The starting design is a 63-residue minibinder of two helices, set against the nucleoid-associated protein GX546_01680 from an Acholeplasmataceae bacterium.

Target sequence, possibly one domain of the protein: MNRDMIKKLQKLQKEMQEAQEKIELTEFIGRASGCEVVMQGNRRLLDVTITKELLEDVEILEEVIIVAVNDALNQIDDTTEKVMGKYASMGGFGF

Starting design: DEAERLVKENIREIVRELRSLQRAATRAASSGGSSREEQERYYKQMKALINNRFQKLIEALAA

Here is the predicted structure of the unmutated complex.
């Protein structure tokens, strides 16, 4: 009977769900010259801040916003991989 | 122990599958600004993946 192992798996399932939920609610700041964006780990964009200088050239503004958003997305991916990779490498949650 | 090996392999598979969904969500967000509804579908899939794969593994161990 694998009752002890099943209890450990139920705990691990809860821990992974909580970790994923925590990441989804975490705010990440993506940056490019003159632009900052705030994005949650669920990839919802919460805020954009732009310097007045960027308003003078729409093509540059568009490029800088794209770079800042992708920077935030990269941080979300990096954080998720670090957190979830821990579970894959643990050798079975204390086994 | 075969049960411990099964668990370890399944956990690695779950993380790999979750990473694949994460990458799909990122591609959708970066290519044209995916809608709130599209990102909600990815989050639901990630949560369902964790729940379904753990439930299946637990049932296999309980059998």
């Amino acid at each position: 009977m694998n009752r002890d192992m099943i209890k450990k798996l139920q705990k691990l399932q809860k821990e992974m769900q909580e970790a994923q939920e925590k990441i989804e609610l975490t705010e990440f700041i993506g940056r490019a010259s003159g632009c900052e964006v705030v994005m949650q780990g669920n990839r919802r964009l919460l805020d954009v801040t732009i310097t007045k200088e960027l308003l003078e050239d729409v093509e540059i503004l568009e490029e800088v916003i794209i770079v800042a958003v992708n920077d935030a997305l990269n941080q979300i991916d990096d954080t998720t991989e670090k957190v979830m990779g821990k579970y894959a490498s643990m050798g079975g949650f204390g086994f | 122990d075969e049960a411990e090996r099964l668990v370890k392999e399944n956990i690695r598979e779950i993380v790999r599958e979750l990473r694949s969904l994460q990458r799909a969500a990122t591609r959708a967000a970066s290519s044209g600004g995916s809608s709130r509804e599209e990102q909600e579908r990815y989050y639901k899939q990630m949560k369902a993946l964790i729940n379904n794969r753990f439930q299946k593994l637990i049932e296999a161990l309980a059998a």

At one end of the interface, binder residues Val7, Ile11, Phe54, Leu57, Ile58 and Leu61 cover a hydrophobic strip that includes the target's Met5, Ile6, Leu9, Leu12 and Met16. Further along, the binder's Val15 and Leu18 rest on target Met84, and its Asn51 hydrogen-bonds to target Gln13 and Gln17. The other end is more polar, with the binder's Gln22 and Thr26 near target Arg43 and Asp77. All structures here are predictions, and every change in binding is a model's assessment of them, not a measurement.

Q: Binder Asn52, on the second helix, has no steady contact with the target. What does N52E do?

A: Computed binding stays about level, and the starting design remains the current lead. Glu52 makes no steady contact either, so the added charge probably just faces solvent.

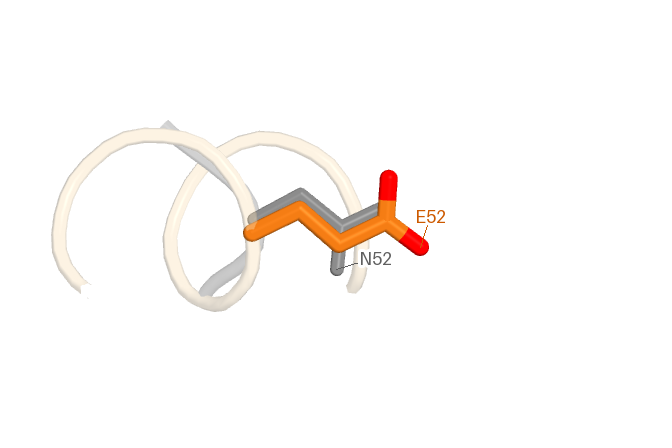
N52E, with no target residue near enough to draw; close-ups show the old side chain in gray, the new in orange and target residues in blue. Only one of the repeated predictions is pictured each time, with dashes for its possible hydrogen bonds; only those that persist from model to model count as bonds in the text.

Q: Binder Ile11 touches target Leu12, and binder Gln39 lies against target Arg43. How does I11W/Q39E fare?

A: It is expected to be a far weaker binder and is dropped. The model cannot place it with confidence, so there are no new contacts to read. Tryptophan may be too large for the space beside Leu12, but the two substitutions cannot be judged separately.

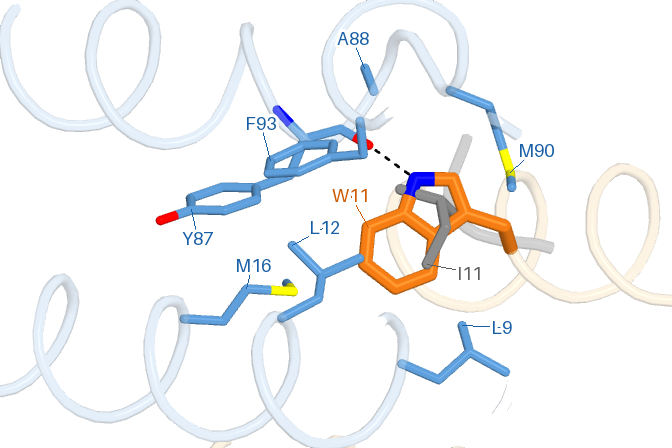
I11W, with target residues including Leu12, Tyr87 and Ala88.

Q: Binder Val7 sits among the target's Met5, Leu9, Phe93 and Phe95. What happens with V7F?

A: Computed binding goes down sharply, and valine stays. No reliable arrangement of the complex emerges. A greasy site need not welcome a larger greasy residue: valine is already closely surrounded, and a phenyl ring probably does not fit.

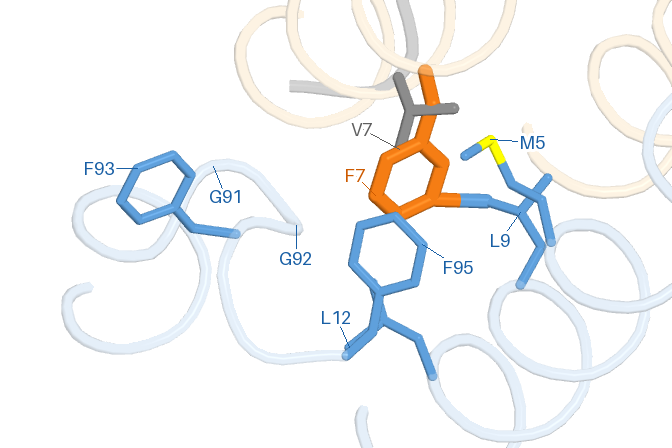
V7F, with target residues including Met5, Leu9, Phe93 and Phe95.

Q: Binder Leu18, midway along the first helix, rests on target Met84. What comes of L18H?

A: This substitution is expected to help greatly, and the mutant becomes the current lead. His18 keeps the Met84 contact and adds a hydrogen bond to target Gln20. Histidine likely suits this border between nonpolar and polar surface because its ring can both pack and hydrogen-bond. Elsewhere, binder Lys8 now reaches target Phe95, and binder Ile58 reaches target Gln10.

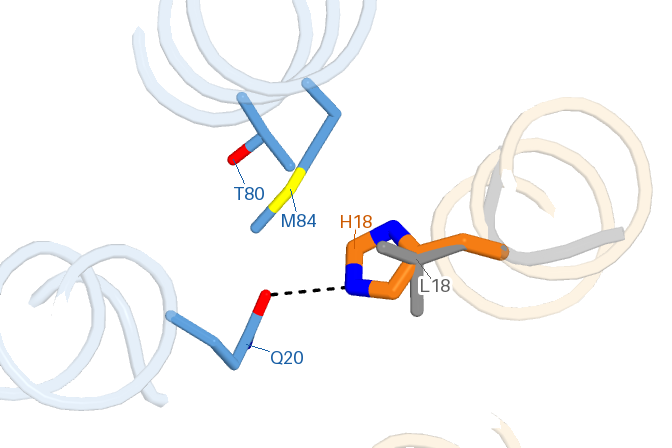
L18H, with target Gln20, Thr80 and Met84.

Q: Binder Ile14 only grazes target Met16, while binder Ile50 packs against Met16 and Gln17. What is the effect of I14W/I50T?

A: The pair is expected to hurt badly and is set aside. Trp14 reaches target Met16 and Met84, but Thr50 holds only Gln17. The binder's Ile11 also leaves target Leu12 for Gly91, and its Val15 loses Met84. The large ring may displace its neighbours, or the small polar threonine may cover Met16 poorly.

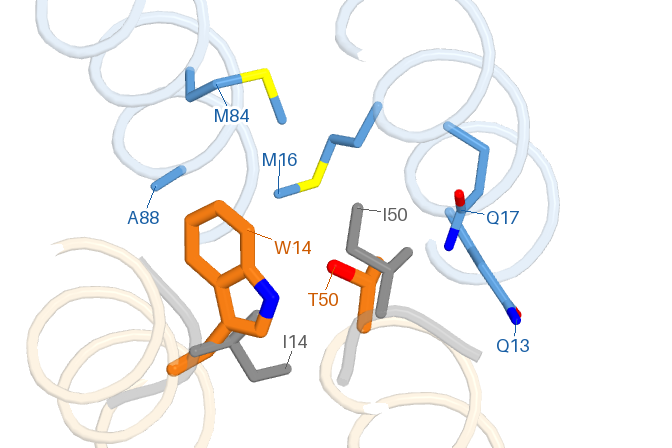
I14W/I50T, with target residues including Met16, Gln17 and Met84.

Q: Near the binder's C-terminus, Leu57 contacts target Leu9 and Ala62 just brushes target Ile6. Where does L57F/A62V lead?

A: Computed binding falls steeply, so neither substitution is kept. Phe57 still meets Leu9 and Val62 now packs against Ile6, while the binder's Lys8 and Ile58 lose target Phe95 and Gln10. Those small shifts hardly explain so large a drop, though extra bulk may disturb how the helices seat.

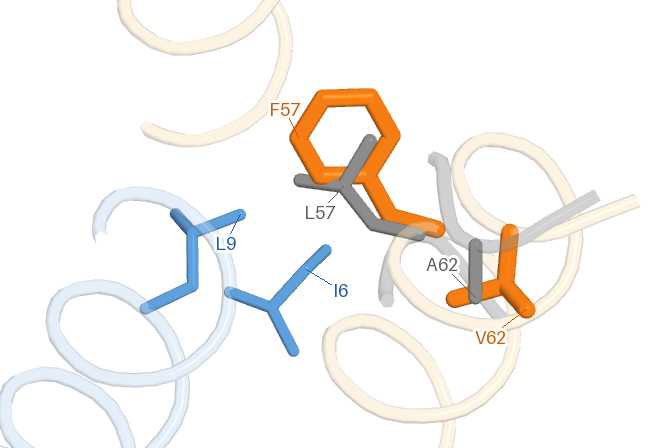
L57F/A62V, with target Ile6 and Leu9.

Q: Binder Glu4 scarcely reaches target Met5, whereas binder Phe54 spans target Leu9, Leu12, Gln13 and Met16. What about E4W/F54L?

A: A much weaker binder is expected, and the current lead stands. The prediction gives no trustworthy binding position. Leucine plausibly cannot cover the patch that the phenyl ring does, although Trp4 could also be responsible.

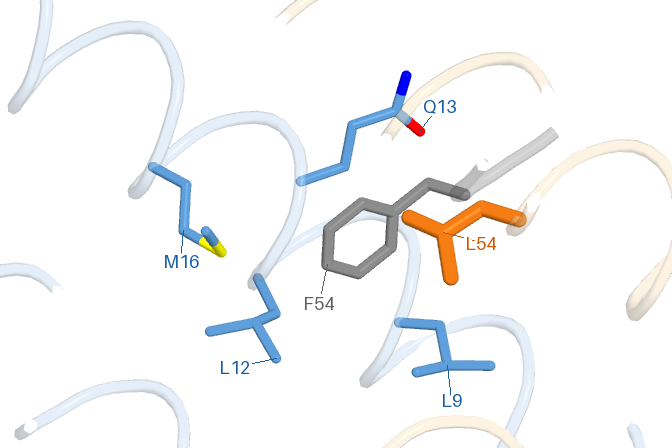
F54L, laid onto the earlier design's pose, with target Leu9, Leu12, Gln13 and Met16.

Q: Binder Ile50 lies on target Met16 and Gln17. What does I50R do by itself?

A: It is expected to hurt, and isoleucine is retained. Arg50 keeps both contacts, extends to target Gln20 and hydrogen-bonds to Gln17, while binder Arg19 loses target Glu81 and binder Ile58 loses Gln10. The cost of partly burying a charge beside methionine may outweigh the new bond.

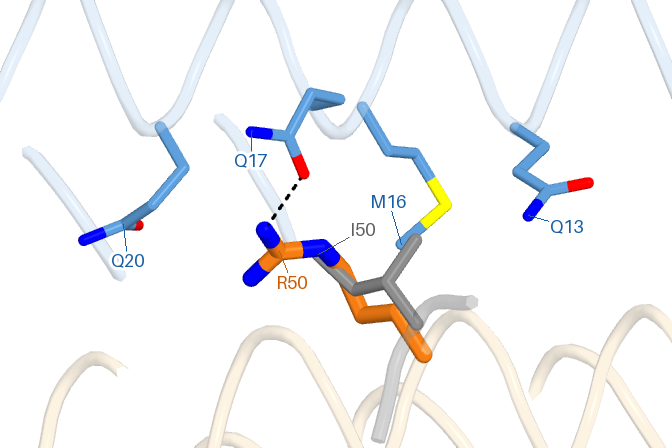
I50R, with target Gln13, Met16, Gln17 and Gln20.

Q: Binder Arg12 has no regular partner on the target, and binder Gln39 touches target Arg43. How does R12K/Q39R compare?

A: There is little to choose between them in computed binding, so the current lead is unchanged. Lys12 skims target Ala88, and Arg39 lies along target Arg43 and Arg44. Binder Arg36 is no longer close to the like charge of Arg44, which may offset bringing another arginine to this positive loop.

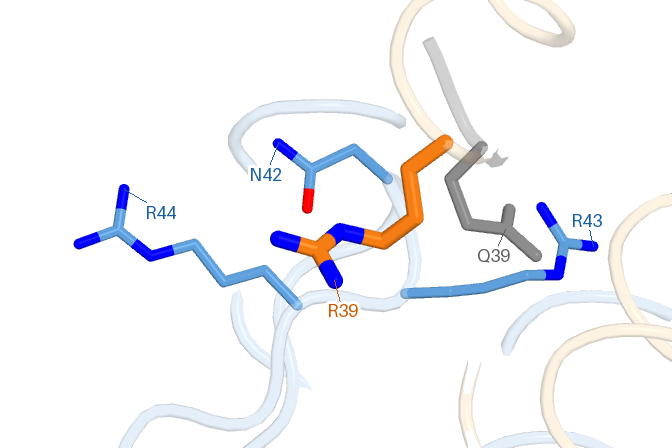
Q39R, with target Asn42, Arg43 and Arg44.

Q: Binder Ile11 contacts target Leu12, and binder Thr26 hydrogen-bonds to target Arg43 and Asp77. What follows from I11K/T26R?

A: Computed binding drops a long way, and the mutant is discarded. Its placement on the target is too uncertain to interpret. Either substitution could be the cause: lysine brings charge to a hydrophobic site, and arginine replaces a compact hydroxyl with a long positive side chain beside the target's own Arg43.

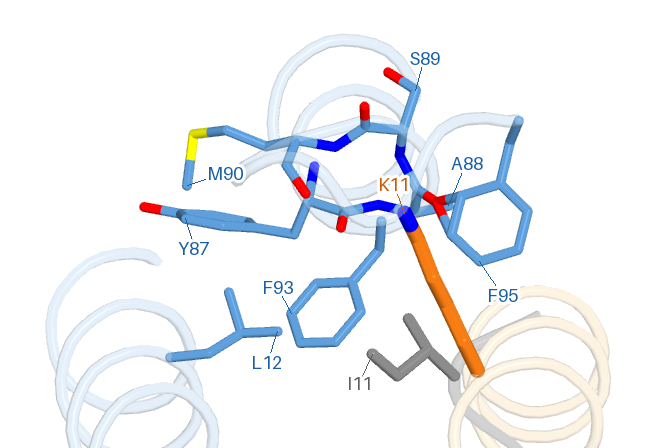
I11K, laid onto the earlier design's pose, with target residues including Leu12, Tyr87 and Phe93.

Q: Binder Ala29 sits on target Leu73, and binder Ile50 on Met16 and Gln17. What does A29K/I50M bring?

A: It is expected to bind about as well as the current lead, which stays. Lys29 keeps Leu73 and hydrogen-bonds to the backbone of target Arg43. Met50 preserves isoleucine's contacts, consistent with a preference for an uncharged, nonpolar side chain there. Losses elsewhere, including binder Phe54's contact with target Leu9, may cancel any gain.

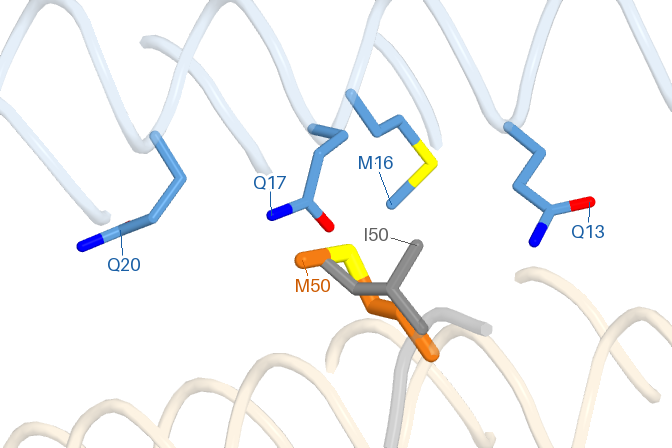
I50M, with target Gln13, Met16, Gln17 and Gln20.

Q: Binder Ile11 meets target Leu12. Binder Leu61 packs against target Asn2, Met5 and Ile6, with a hydrogen bond from its backbone to Asn2. How does I11V/L61Y turn out?

A: Computed binding goes down, and both substitutions are left behind. Val11 still touches Leu12, but Tyr61 loses Ile6 and the backbone bond. The flat ring may fit this end of the target's helix less well than leucine, though the smaller valine could contribute too.

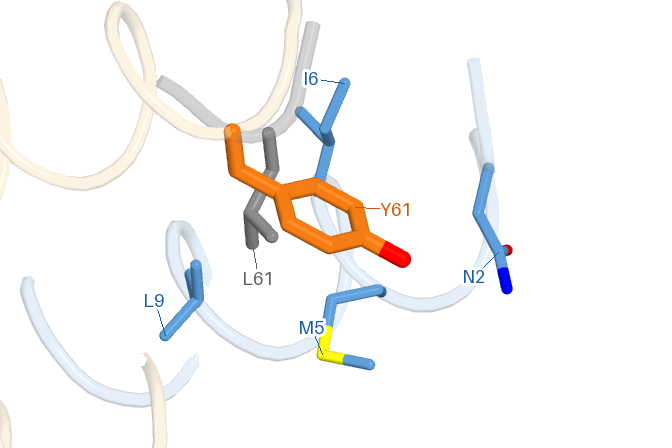
L61Y, with target Asn2, Met5, Ile6 and Leu9.

Q: In the current lead, binder Gln22 hydrogen-bonds to target Arg43 and Thr80, while the terminal Ala63 has no steady contact. What is the result of Q22S/A63Q?

A: The mutant is expected to be a stronger binder and takes over as the current lead. Ser22 gives up Thr80 but bonds to target Arg43 through both its backbone and its side chain. Gln63 stays clear of the target. A short side chain making room for the arginine is a plausible explanation, although Q22S is not tested alone.

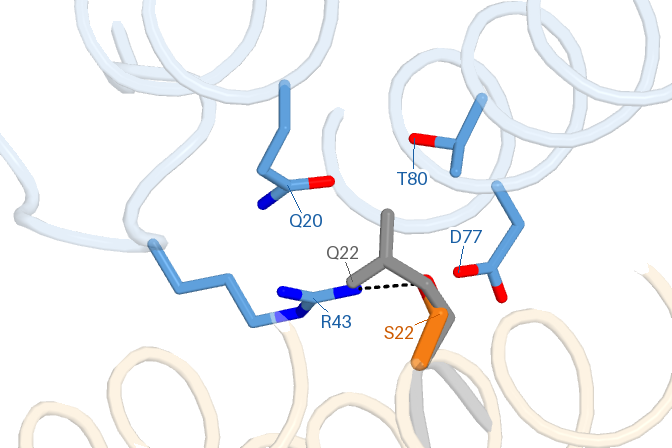
Q22S, with target Gln20, Arg43, Asp77 and Thr80.

Q: Binder Thr26 bonds to target Arg43 and Asp77. Binder Tyr43 packs against target Glu24 and Asn42, and bonds to target Arg43 and the Gly41 backbone. What does T26S/Y43R change?

A: Computed binding hardly moves, and the pair is not adopted. Ser26 keeps both hydrogen bonds, suggesting that the hydroxyl matters more than threonine's methyl group. The binder's new Arg43 retains only the Glu24 contact, so tyrosine's other interactions may be dispensable.

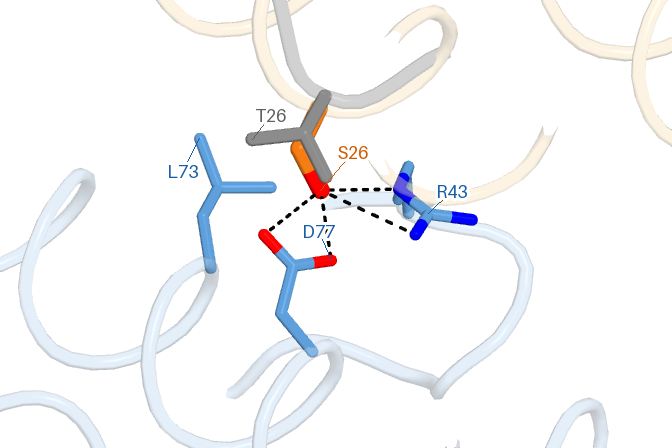
T26S, with target Arg43, Leu73 and Asp77.

Q: Binder Arg19 lies against target Glu81. What happens with R19L?

A: It is expected neither to help nor to hurt, and arginine stays. Leu19 touches target Thr80 as well as Glu81, and binder Glu4 and Val7 pick up target Phe95. Positive charge at position 19 appears unnecessary, despite the acidic neighbour.

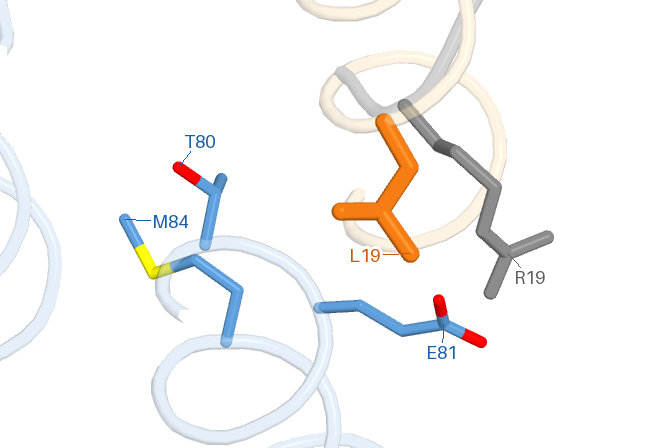
R19L, with target Thr80, Glu81 and Met84.

Q: Binder Ile11 rests on target Leu12, and binder Tyr43 still engages the target's Glu24 and Gly41 to Arg43. How does I11L/Y43R do?

A: Computed binding goes up, making this the current lead. Leu11 keeps Leu12, while the binder's Arg43 only skims Glu24. Binder Glu4 and Val7 gain target Phe95, and binder Ile14 settles on Met16. Leucine's different branching may seat the first helix better. Y43R brings no gain when paired with T26S, which points toward Leu11 without isolating it.

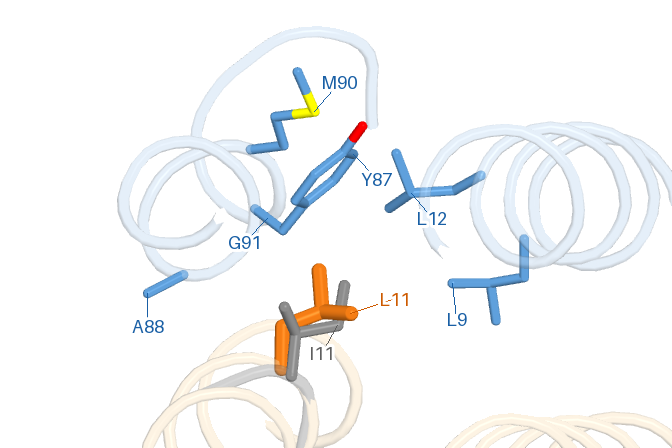
I11L, with target residues including Leu9, Leu12, Tyr87 and Ala88.

Q: In this new background, binder Arg19 still contacts target Glu81. What does R19L do here?

A: Again computed binding is essentially unchanged, and the substitution is not carried forward. Leu19 meets target Thr80 and Glu81 as before. Binder His18 gains packing against target Gln20, but it and binder Ile14 lose Met16, so these shifts may balance.

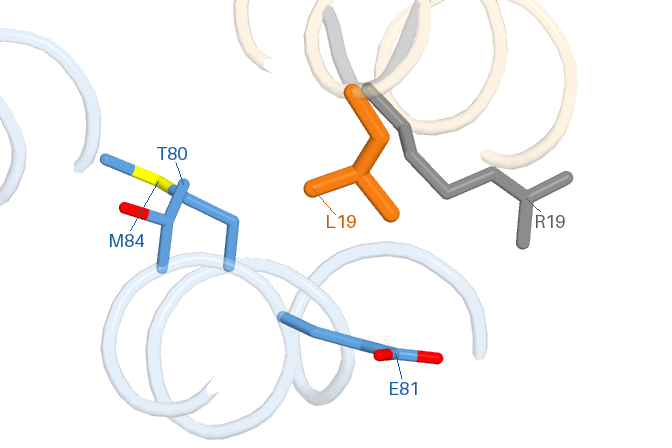
R19L in the updated background, with target Thr80, Glu81 and Met84.

Q: Binder Ser30, near the end of the first helix, lightly touches target Asn70 and Leu73. What about S30R?

A: No real difference in binding is expected, so serine remains. Arg30 hydrogen-bonds to target Asn70 and Asn74. Such bonds at an exposed edge probably add little, because they replace bonds to water and restrain a flexible side chain.

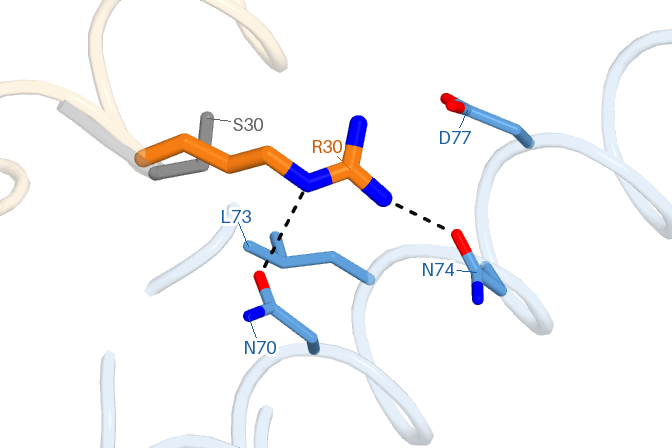
S30R, with target Asn70, Leu73, Asn74 and Asp77.

The best design overall carries I11L/L18H/Q22S/Y43R/A63Q. It is expected to be a far stronger binder than the starting design, and its interface is predicted with confidence.

Final design: DEAERLVKENLREIVREHRSLSRAATRAASSGGSSREEQERYRKQMKALINNRFQKLIEALAQ

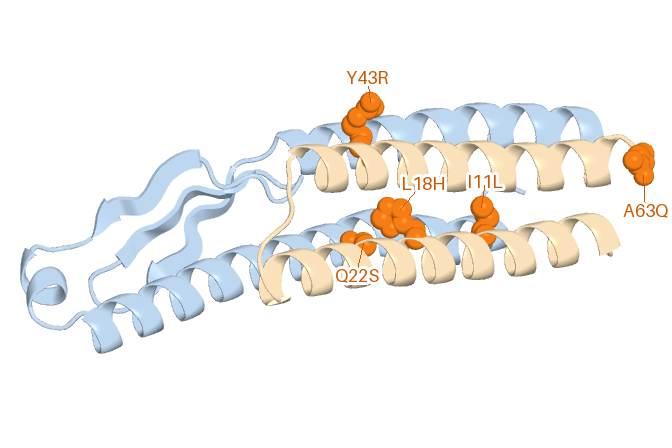
The final complex, with the target pale blue, the binder pale orange and side chains that differ from the start as orange spheres.

For this target, the predictions favor closely fitted nonpolar side chains along the strip from Met5 to Met16. On the binder, that means a small valine at 7, leucine at 11, isoleucine or perhaps methionine at 50, phenylalanine at 54, and aliphatic residues at 57, 58 and 61. Histidine at binder position 18, packing on target Met84 while bonding to Gln20, gives the clearest predicted gain from a single substitution. Around target Arg43 and Asp77, short hydroxyl side chains at binder positions 22 and 26 look suitable.

The predictions argue against phenylalanine at binder position 7 and arginine at 50. Paired substitutions also counsel caution over new aromatic bulk at 11, 14, 57 or 61, charge at 11, and a smaller residue at 54. Binder positions 19, 30 and 52 tolerate the changes tried but offer no computed gain, so the favored course is to preserve the hydrophobic fit and place compact hydrogen-bonding groups right beside it.